Student: The target is a RelE family toxin component of a toxin-antitoxin system from Bacteroidota.

Target sequence: MKEIRVVYKTPQFEAFYASLPVKVQTKFKYVIDVITTIYDVSTKFVKHLENTDLYEMRVSVGNNEYRTILFAVDKSNIIESTKIVLLNGFLKKSTKEYRKQIELAQSILKKLEQ

Starting minibinder: NEKIEKLIKLVVELLEKGKPDEETVESVIDILVEFLNLRDFEEFEKELKEVIKEKANPEEVQTLDLILVTVEIRLLKREREKKKKKKKKQ

This is the structural model for those sequences.
Amino acid sequence: MKEIRVVYKTPQFEAFYASLPVKVQTKFKYVIDVITTIYDVSTKFVKHLENTDLYEMRVSVGNNEYRTILFAVDKSNIIESTKIVLLNGFLKKSTKEYRKQIELAQSILKKLEQ
Amino acid sequence: NEKIEKLIKLVVELLEKGKPDEETVESVIDILVEFLNLRDFEEFEKELKEVIKEKANPEEVQTLDLILVTVEIRLLKREREKKKKKKKKQ
């Protein structure tokens, strides 16, 4: 299958990913493959975060909902983008922790943008 | 050209040292952002990948990718800021 997007991973995402069980890692690889090969990525997998320039990637394994915050480097619209950065990853547990993880991703991006 | 060749040598030397610390990586990124515009970056990235292509181990590739995407992000932000300043003056 031809890749239409390149995915870059921050050290923060890599550390999170390395901590996951193999079964969860396999599902992340599948969703990342969808993002790299499918032009019209379904909102099941990627959704825009209101009032931000960021997106969330969604990975479900059993009852666990994992999230990774994405930044589209070369276009503001992720569908049109060819370069994506995975900023962080987490297991969604509560609304309060979810907001903290979005703030963390924003701070990671600010450091990249300096 | 001569500028791009010098910058490629800088990155290659960084990677050859192995496991560079964050401060050193950031210093290299700052130099690249200072001397490259987006057009030069496109040529730089292409030529650098050709030089490193078969020689780099997975860790070096990861470091290279982070450097390249970070430089591109900062160059794109610089161009957005320039466009915003032009609109304010009009």

Tutor: All structures and binding outcomes here are computed from modelled interfaces rather than measured.

Student: The first trial is E42N+L76T. Binder E42, in helix 3, has no steady target contact, while L76, in helix 4, rests against target V73. What happens?

Tutor: The design ranks worse and is set aside. N42 finds no partner, T76 only grazes V73, and binder L66 loses target P11. Reduced packing may contribute, but the edits cannot be judged separately.

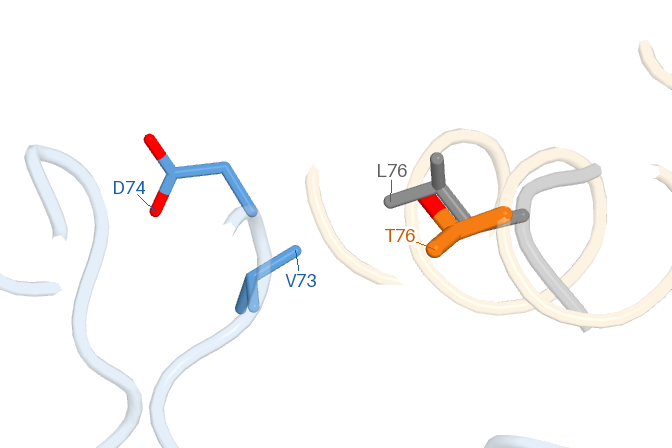
L76T beside target V73 and D74, with the old side chain gray, the new one orange and target residues blue. Each close-up shows one of several predicted models, with close polar atoms joined by dashes; the text counts only contacts that most of the models share.

Student: What about K19P+I29V? Binder K19 is in a loop and I29 in helix 2, neither steadily touching the target.

Tutor: Predicted binding is essentially unchanged, so the starting design remains the parent sequence. The new residues make no steady contact either, which probably explains the indifference.

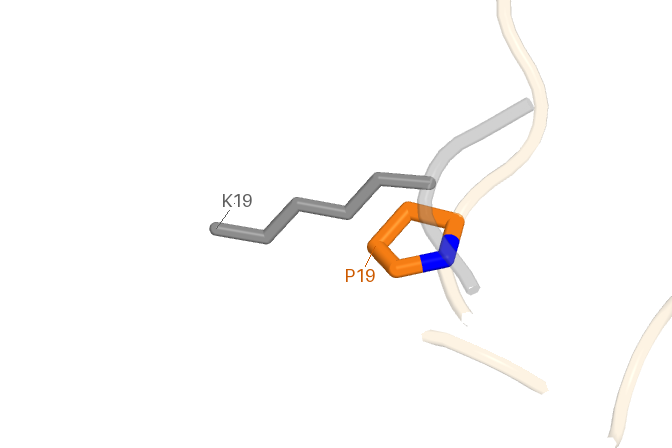
K19P, with no target residue near enough to draw.

Student: Next is E72I+R74M, in helix 4. Binder E72 lies against target V73 and forms a salt bridge with K83. Binder R74 hydrogen-bonds to the backbone of target K111 and L112 and packs along L112 to Q114.

Tutor: That is a large predicted loss, and the complex cannot be placed reliably. Neither new side chain can form salt bridges or donate hydrogen bonds, a possible cause, though either edit could dominate.

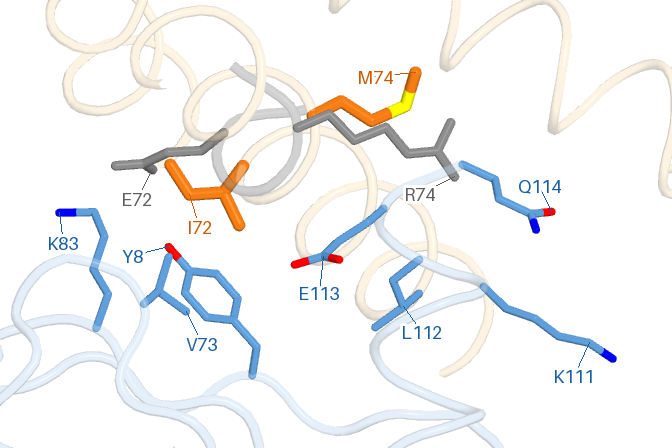
E72I and R74M with target Y8, V73, K83 and K111 to Q114.

Student: And E26L+D65V? Binder E26, in helix 2, brushes target Q114, and D65, in helix 4, leans on target Y8.

Tutor: It is a poorer predicted binder. L26 has no steady contact, while V65 meets target V6 and Y8. Binder L66 moves from target P11 to Y8, binder R74 slips from target K111 toward Q114, and binder R80 gains a salt bridge with target E113. Helix 4 seems to settle differently, without the new contacts compensating.

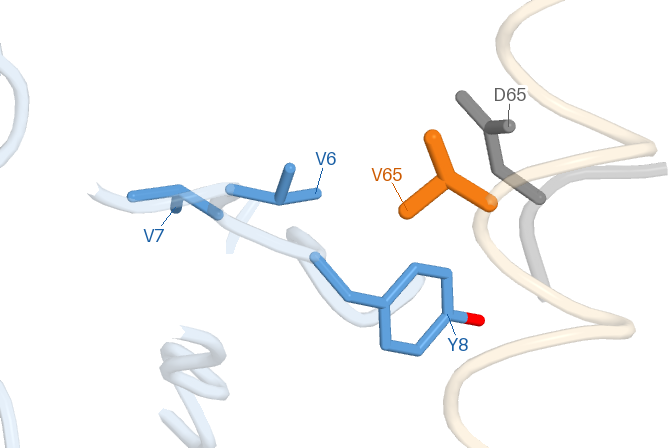
D65V near target V6, V7 and Y8.

Student: How does L66Y+K77Y fare? In helix 4, L66 sits against target P11 and K77 against target E113.

Tutor: It ranks far worse, with no dependable binding arrangement to inspect. Tyrosine might crowd P11, or losing a positive charge near E113 might matter, but both are conjecture.

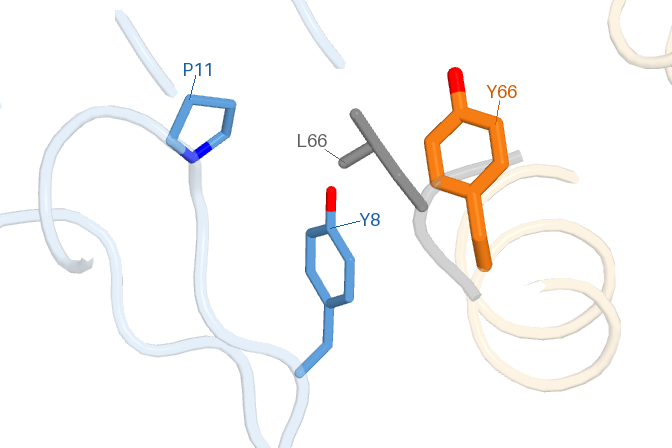
L66Y with target Y8 and P11.

Student: Now E72S+L76T. Both old residues touch target V73, and E72 also pairs with target K83.

Tutor: This is a predicted gain and becomes the parent sequence. S72 lightly touches target Y8, V73 and K83, while T76 skims target V73 and D74. In helix 3, binder E42 now forms a salt bridge with K83, and E45 hydrogen-bonds to Y8. Binder D65 leaves Y8 and nears target E14, binder I73 loses target F71, and binder R74 loses its bond to target K111.

Student: But L76T was also in the first trial.

Tutor: Yes, so the combination matters. Plausibly the small serine lets helix 3 engage Y8 and K83, using the E42 that the first trial removed.

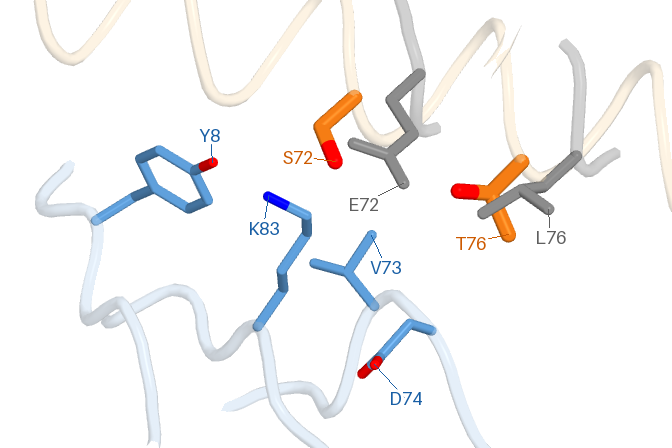
E72S and L76T with target Y8, V73, D74 and K83.

Student: What does F41L+E42R do? In helix 3, F41 grazes target Y8 and K83, and E42 has its salt bridge to K83.

Tutor: It is predicted to diminish binding. L41 only brushes K83, and R42 has no steady partner. Binder S72 gains a hydrogen bond to K83, but that probably cannot offset reversing a charge beside this lysine.

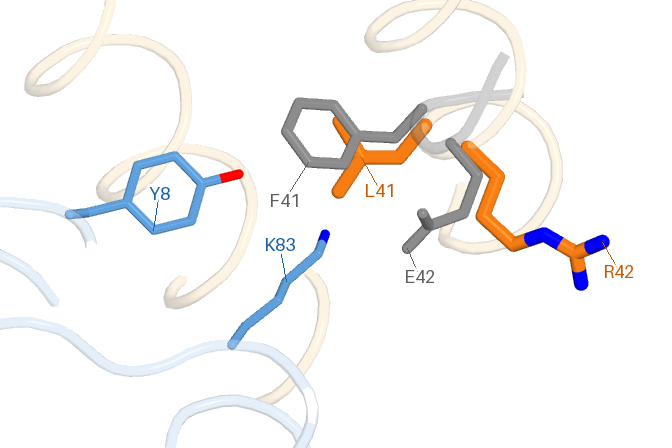
F41L and E42R near target Y8 and K83.

Student: And F41L+L68F? F41 has those same light contacts, and L68, in helix 4, lies against target Y8.

Tutor: The pair ranks worse. F68 still meets Y8, but L41 does not, and binder E42 loses its salt bridge to target K83. Changing the shapes around Y8 may disturb that pairing. F41L has now appeared in two losses, though never alone.

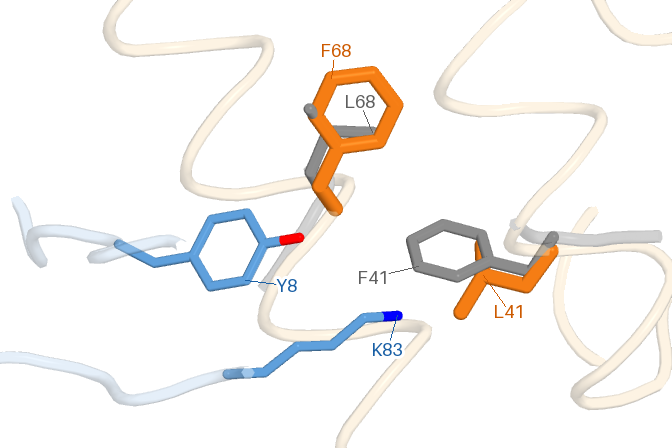
F41L and L68F beside target Y8 and K83.

Student: Next comes E5D+V69A. Binder E5, in helix 1, has no steady contact, and V69, in helix 4, packs against target Y8 and V85.

Tutor: The result is a better predicted binder and the new parent sequence, retaining E72S+L76T. D5 stays out of the interface. A69 keeps both contacts, and binder I73 regains target F71. Alanine suits helices and may let this one sit closer to the target's strands, although a contribution from E5D cannot be excluded.

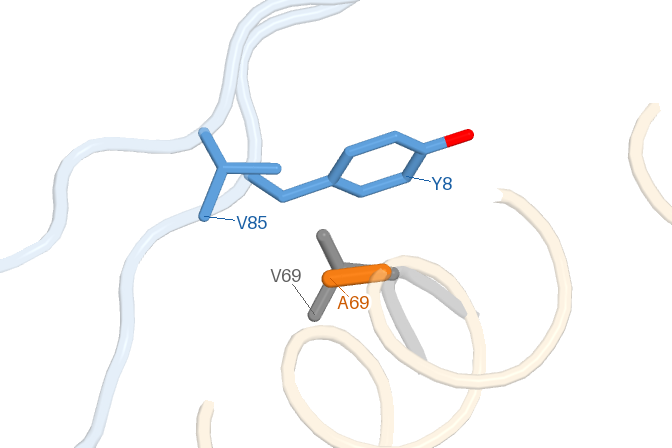
V69A facing target Y8 and V85.

Student: What about E42T+D65L? E42 pairs with target K83. D65 now hydrogen-bonds to the backbone of target K9, while lying near the like-charged E14.

Tutor: The predicted loss is large. L65 packs against K9 and E14, but its side chain cannot hydrogen-bond. T42 has no steady contact, and binder A69 loses target V85. Any relief from charge repulsion seems outweighed by the missing interactions.

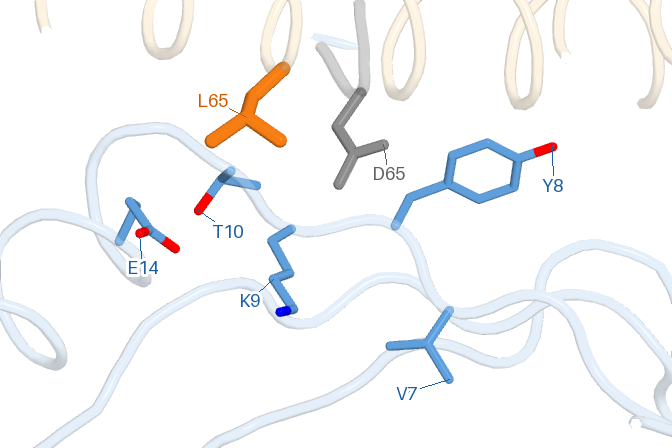
D65L with target V7, Y8, K9, T10 and E14.

Student: Then I31T+A69V. Binder I31, in helix 2, has no steady target contact, and A69 sits on target Y8 and V85.

Tutor: This ranks much worse. V69 adds target L112 and binder S72 settles against Y8, but binder E45 loses its salt bridge to target K83, D65 its bond to target K9, and I73 its contact with target F71. Valine may wedge the surfaces apart. T31 remains off the interface, though its polarity could unsettle the binder's fold.

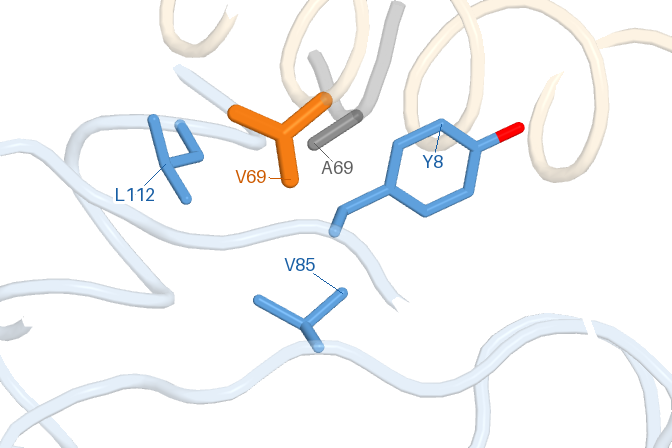
A69V among target Y8, V85 and L112.

Student: How about D65G+A69V? D65 bonds to the target's K9 backbone, and A69 touches target Y8 and V85.

Tutor: It is a poorer predicted binder. G65 hardly reaches K9, V69 again adds target L112, and binder S72 packs and hydrogen-bonds with Y8. Binder E42 and E45 both lose their salt bridges to target K83, and binder I73 loses target F71. Glycine may loosen the helix while valine alters its fit.

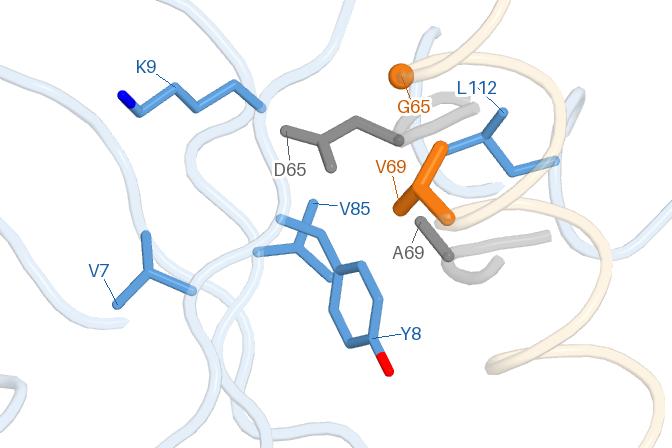
D65G and A69V with target V7, Y8, K9, V85 and L112.

Student: And T63V+A69V? T63, in helix 4, has no steady contact, while A69 meets target Y8 and V85.

Tutor: A predicted loss results. V63 finds no partner and V69 keeps alanine's contacts, yet binder I73 loses target F71. That contact disappears in all three returns to valine, suggesting that alanine fits this parent sequence better, though each trial includes another edit.

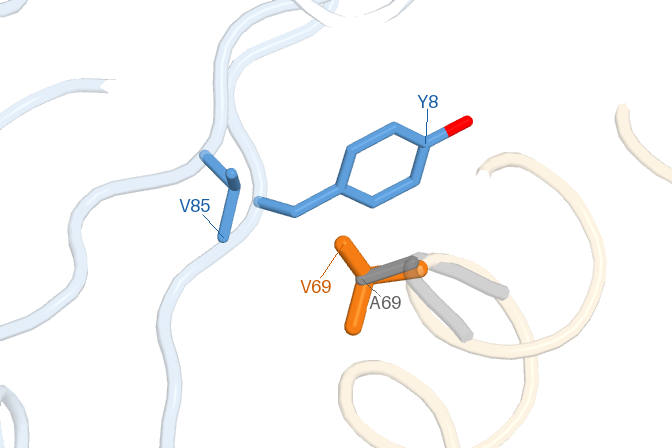
A69V next to target Y8 and V85.

Student: Now F41Q+E45G. F41 skims target Y8 and K83. E45 packs and hydrogen-bonds with Y8 and forms a salt bridge with K83.

Tutor: These edits are predicted to diminish binding sharply. Q41 hydrogen-bonds to K83, but G45 has no steady contact, and binder D65 loses its bond to target K9. Glutamine probably cannot replace a glutamate that links both target residues, and glycine may weaken helix 3.

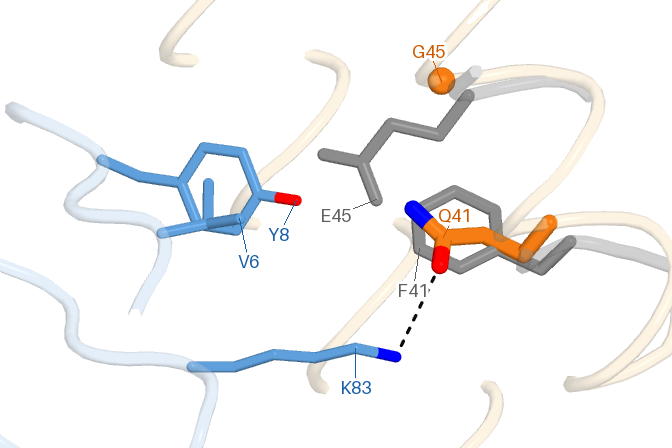
F41Q and E45G near target V6, Y8 and K83.

Student: What happens with D65T+R74W? D65 bonds to the backbone of target K9. R74 bonds to that of target L112 and rests against E113.

Tutor: The design ranks far worse, and its placement is too uncertain to read contacts from. Both edits remove backbone-binding side chains, potentially loosening helix 4 at separate points. The earlier replacement of R74 also left the placement uncertain, but neither trial isolates it.

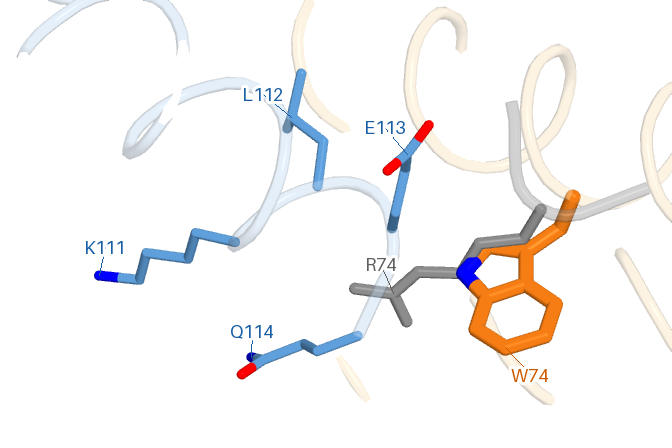
R74W with target K111, L112, E113 and Q114.

Student: Next is K49S+K77E. Binder K49, in helix 3, just touches target V6, and K77 just touches target E113.

Tutor: It is a much poorer predicted binder. S49 loses its contact, while E77 presses against E113, bringing negative charges together. Repulsion is a likely contributor, so even a light contact may constrain which charge belongs there.

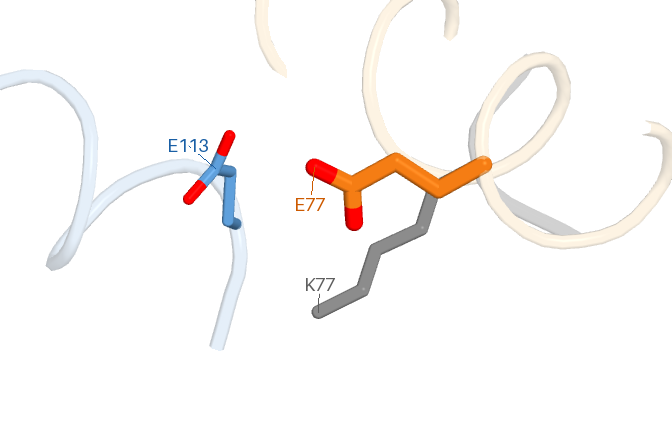
K77E beside target E113.

Student: And E42K+R80M? E42 pairs with target K83, and R80, in helix 4, hydrogen-bonds to the backbone of target V73.

Tutor: That brings a large predicted loss. K42 has no steady partner, M80 merely grazes V73, and binder E45 also loses its salt bridge to K83. Lysine may repel K83, while methionine cannot supply arginine's hydrogen bond.

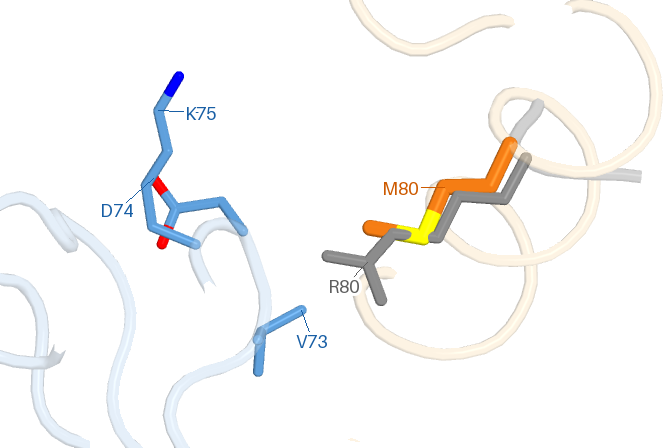
R80M near target V73, D74 and K75.

Student: What about E22I+E45R? Binder E22, in helix 2, forms a salt bridge with target K111, and E45 engages target Y8 and K83.

Tutor: The pair ranks far worse. I22 has no steady contact. R45 still lies against Y8, but without the hydrogen bond or the salt bridge to K83. Both target lysines lose an acidic partner, which packing alone apparently cannot replace.

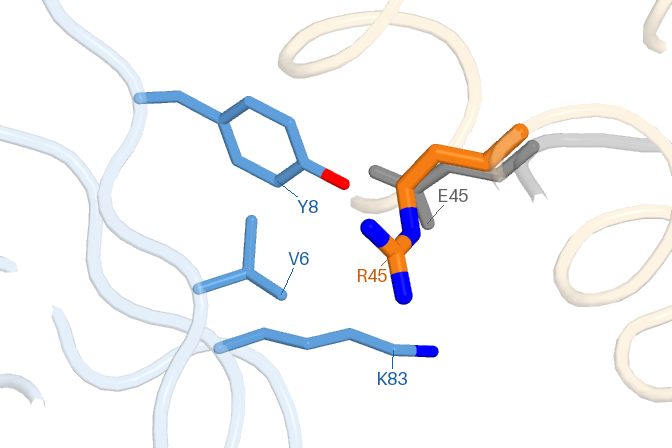
E45R with target V6, Y8 and K83.

Student: And E22D+E45N, replacing those same partners of target K111, Y8 and K83?

Tutor: It is predicted to diminish binding greatly. D22 keeps its charge but loses K111, and N45 only brushes Y8. Binder D65 gains contact with Y8, without rescuing the result. Aspartate is shorter than glutamate, and asparagine is both shorter and neutral, so reach probably matters alongside charge.

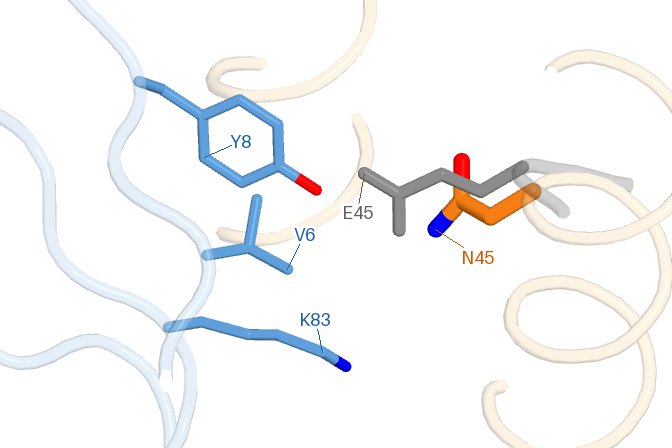
E45N with target V6, Y8 and K83.

Student: Which design is best overall?

Tutor: The parent sequence carrying E5D+V69A+E72S+L76T. It ranks better than the start, and its interface is predicted with confidence.

Final sequence: NEKIDKLIKLVVELLEKGKPDEETVESVIDILVEFLNLRDFEEFEKELKEVIKEKANPEEVQTLDLILATVSIRLTKREREKKKKKKKKQ

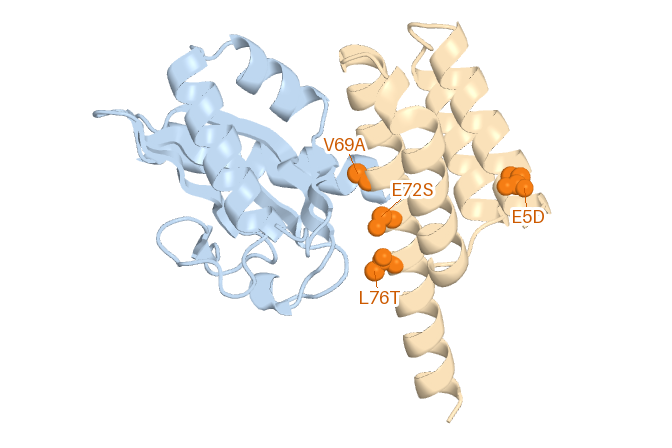
The final complex, with the target pale blue, the binder pale orange and side chains that differ from the start as orange spheres.

Student: So what does this target want from a binder?

Tutor: The predictions favor a closely fitted helix 4 with polar contacts around it. Binder L68 and A69 cover target Y8, with A69 also reaching V85. Binder I73 supplies hydrophobic packing against target F71, V73, L112 and E113. Binder L66 meets target P11, T70 meets target L112, and Q62 meets target E14. Small side chains appear to suit binder positions 69 and 72, with T76 accepted alongside S72.

Around that patch, they favor glutamates at binder positions 42 and 45 for target K83, with E45 also bonding to Y8, and at position 22 for target K111. Binder D65, R74 and R80 hydrogen-bond to the target backbone at K9, L112 and V73, respectively.

The predictions argue against shortening, neutralizing or reversing those glutamates, replacing the backbone-binding side chains, or putting an acid at binder position 77 beside target E113. Added bulk at binder positions 66, 68 and 69, or replacement of F41, also accompanies predicted losses. Since every trial pairs two edits, these preferences are inferences, strongest where a pattern recurs.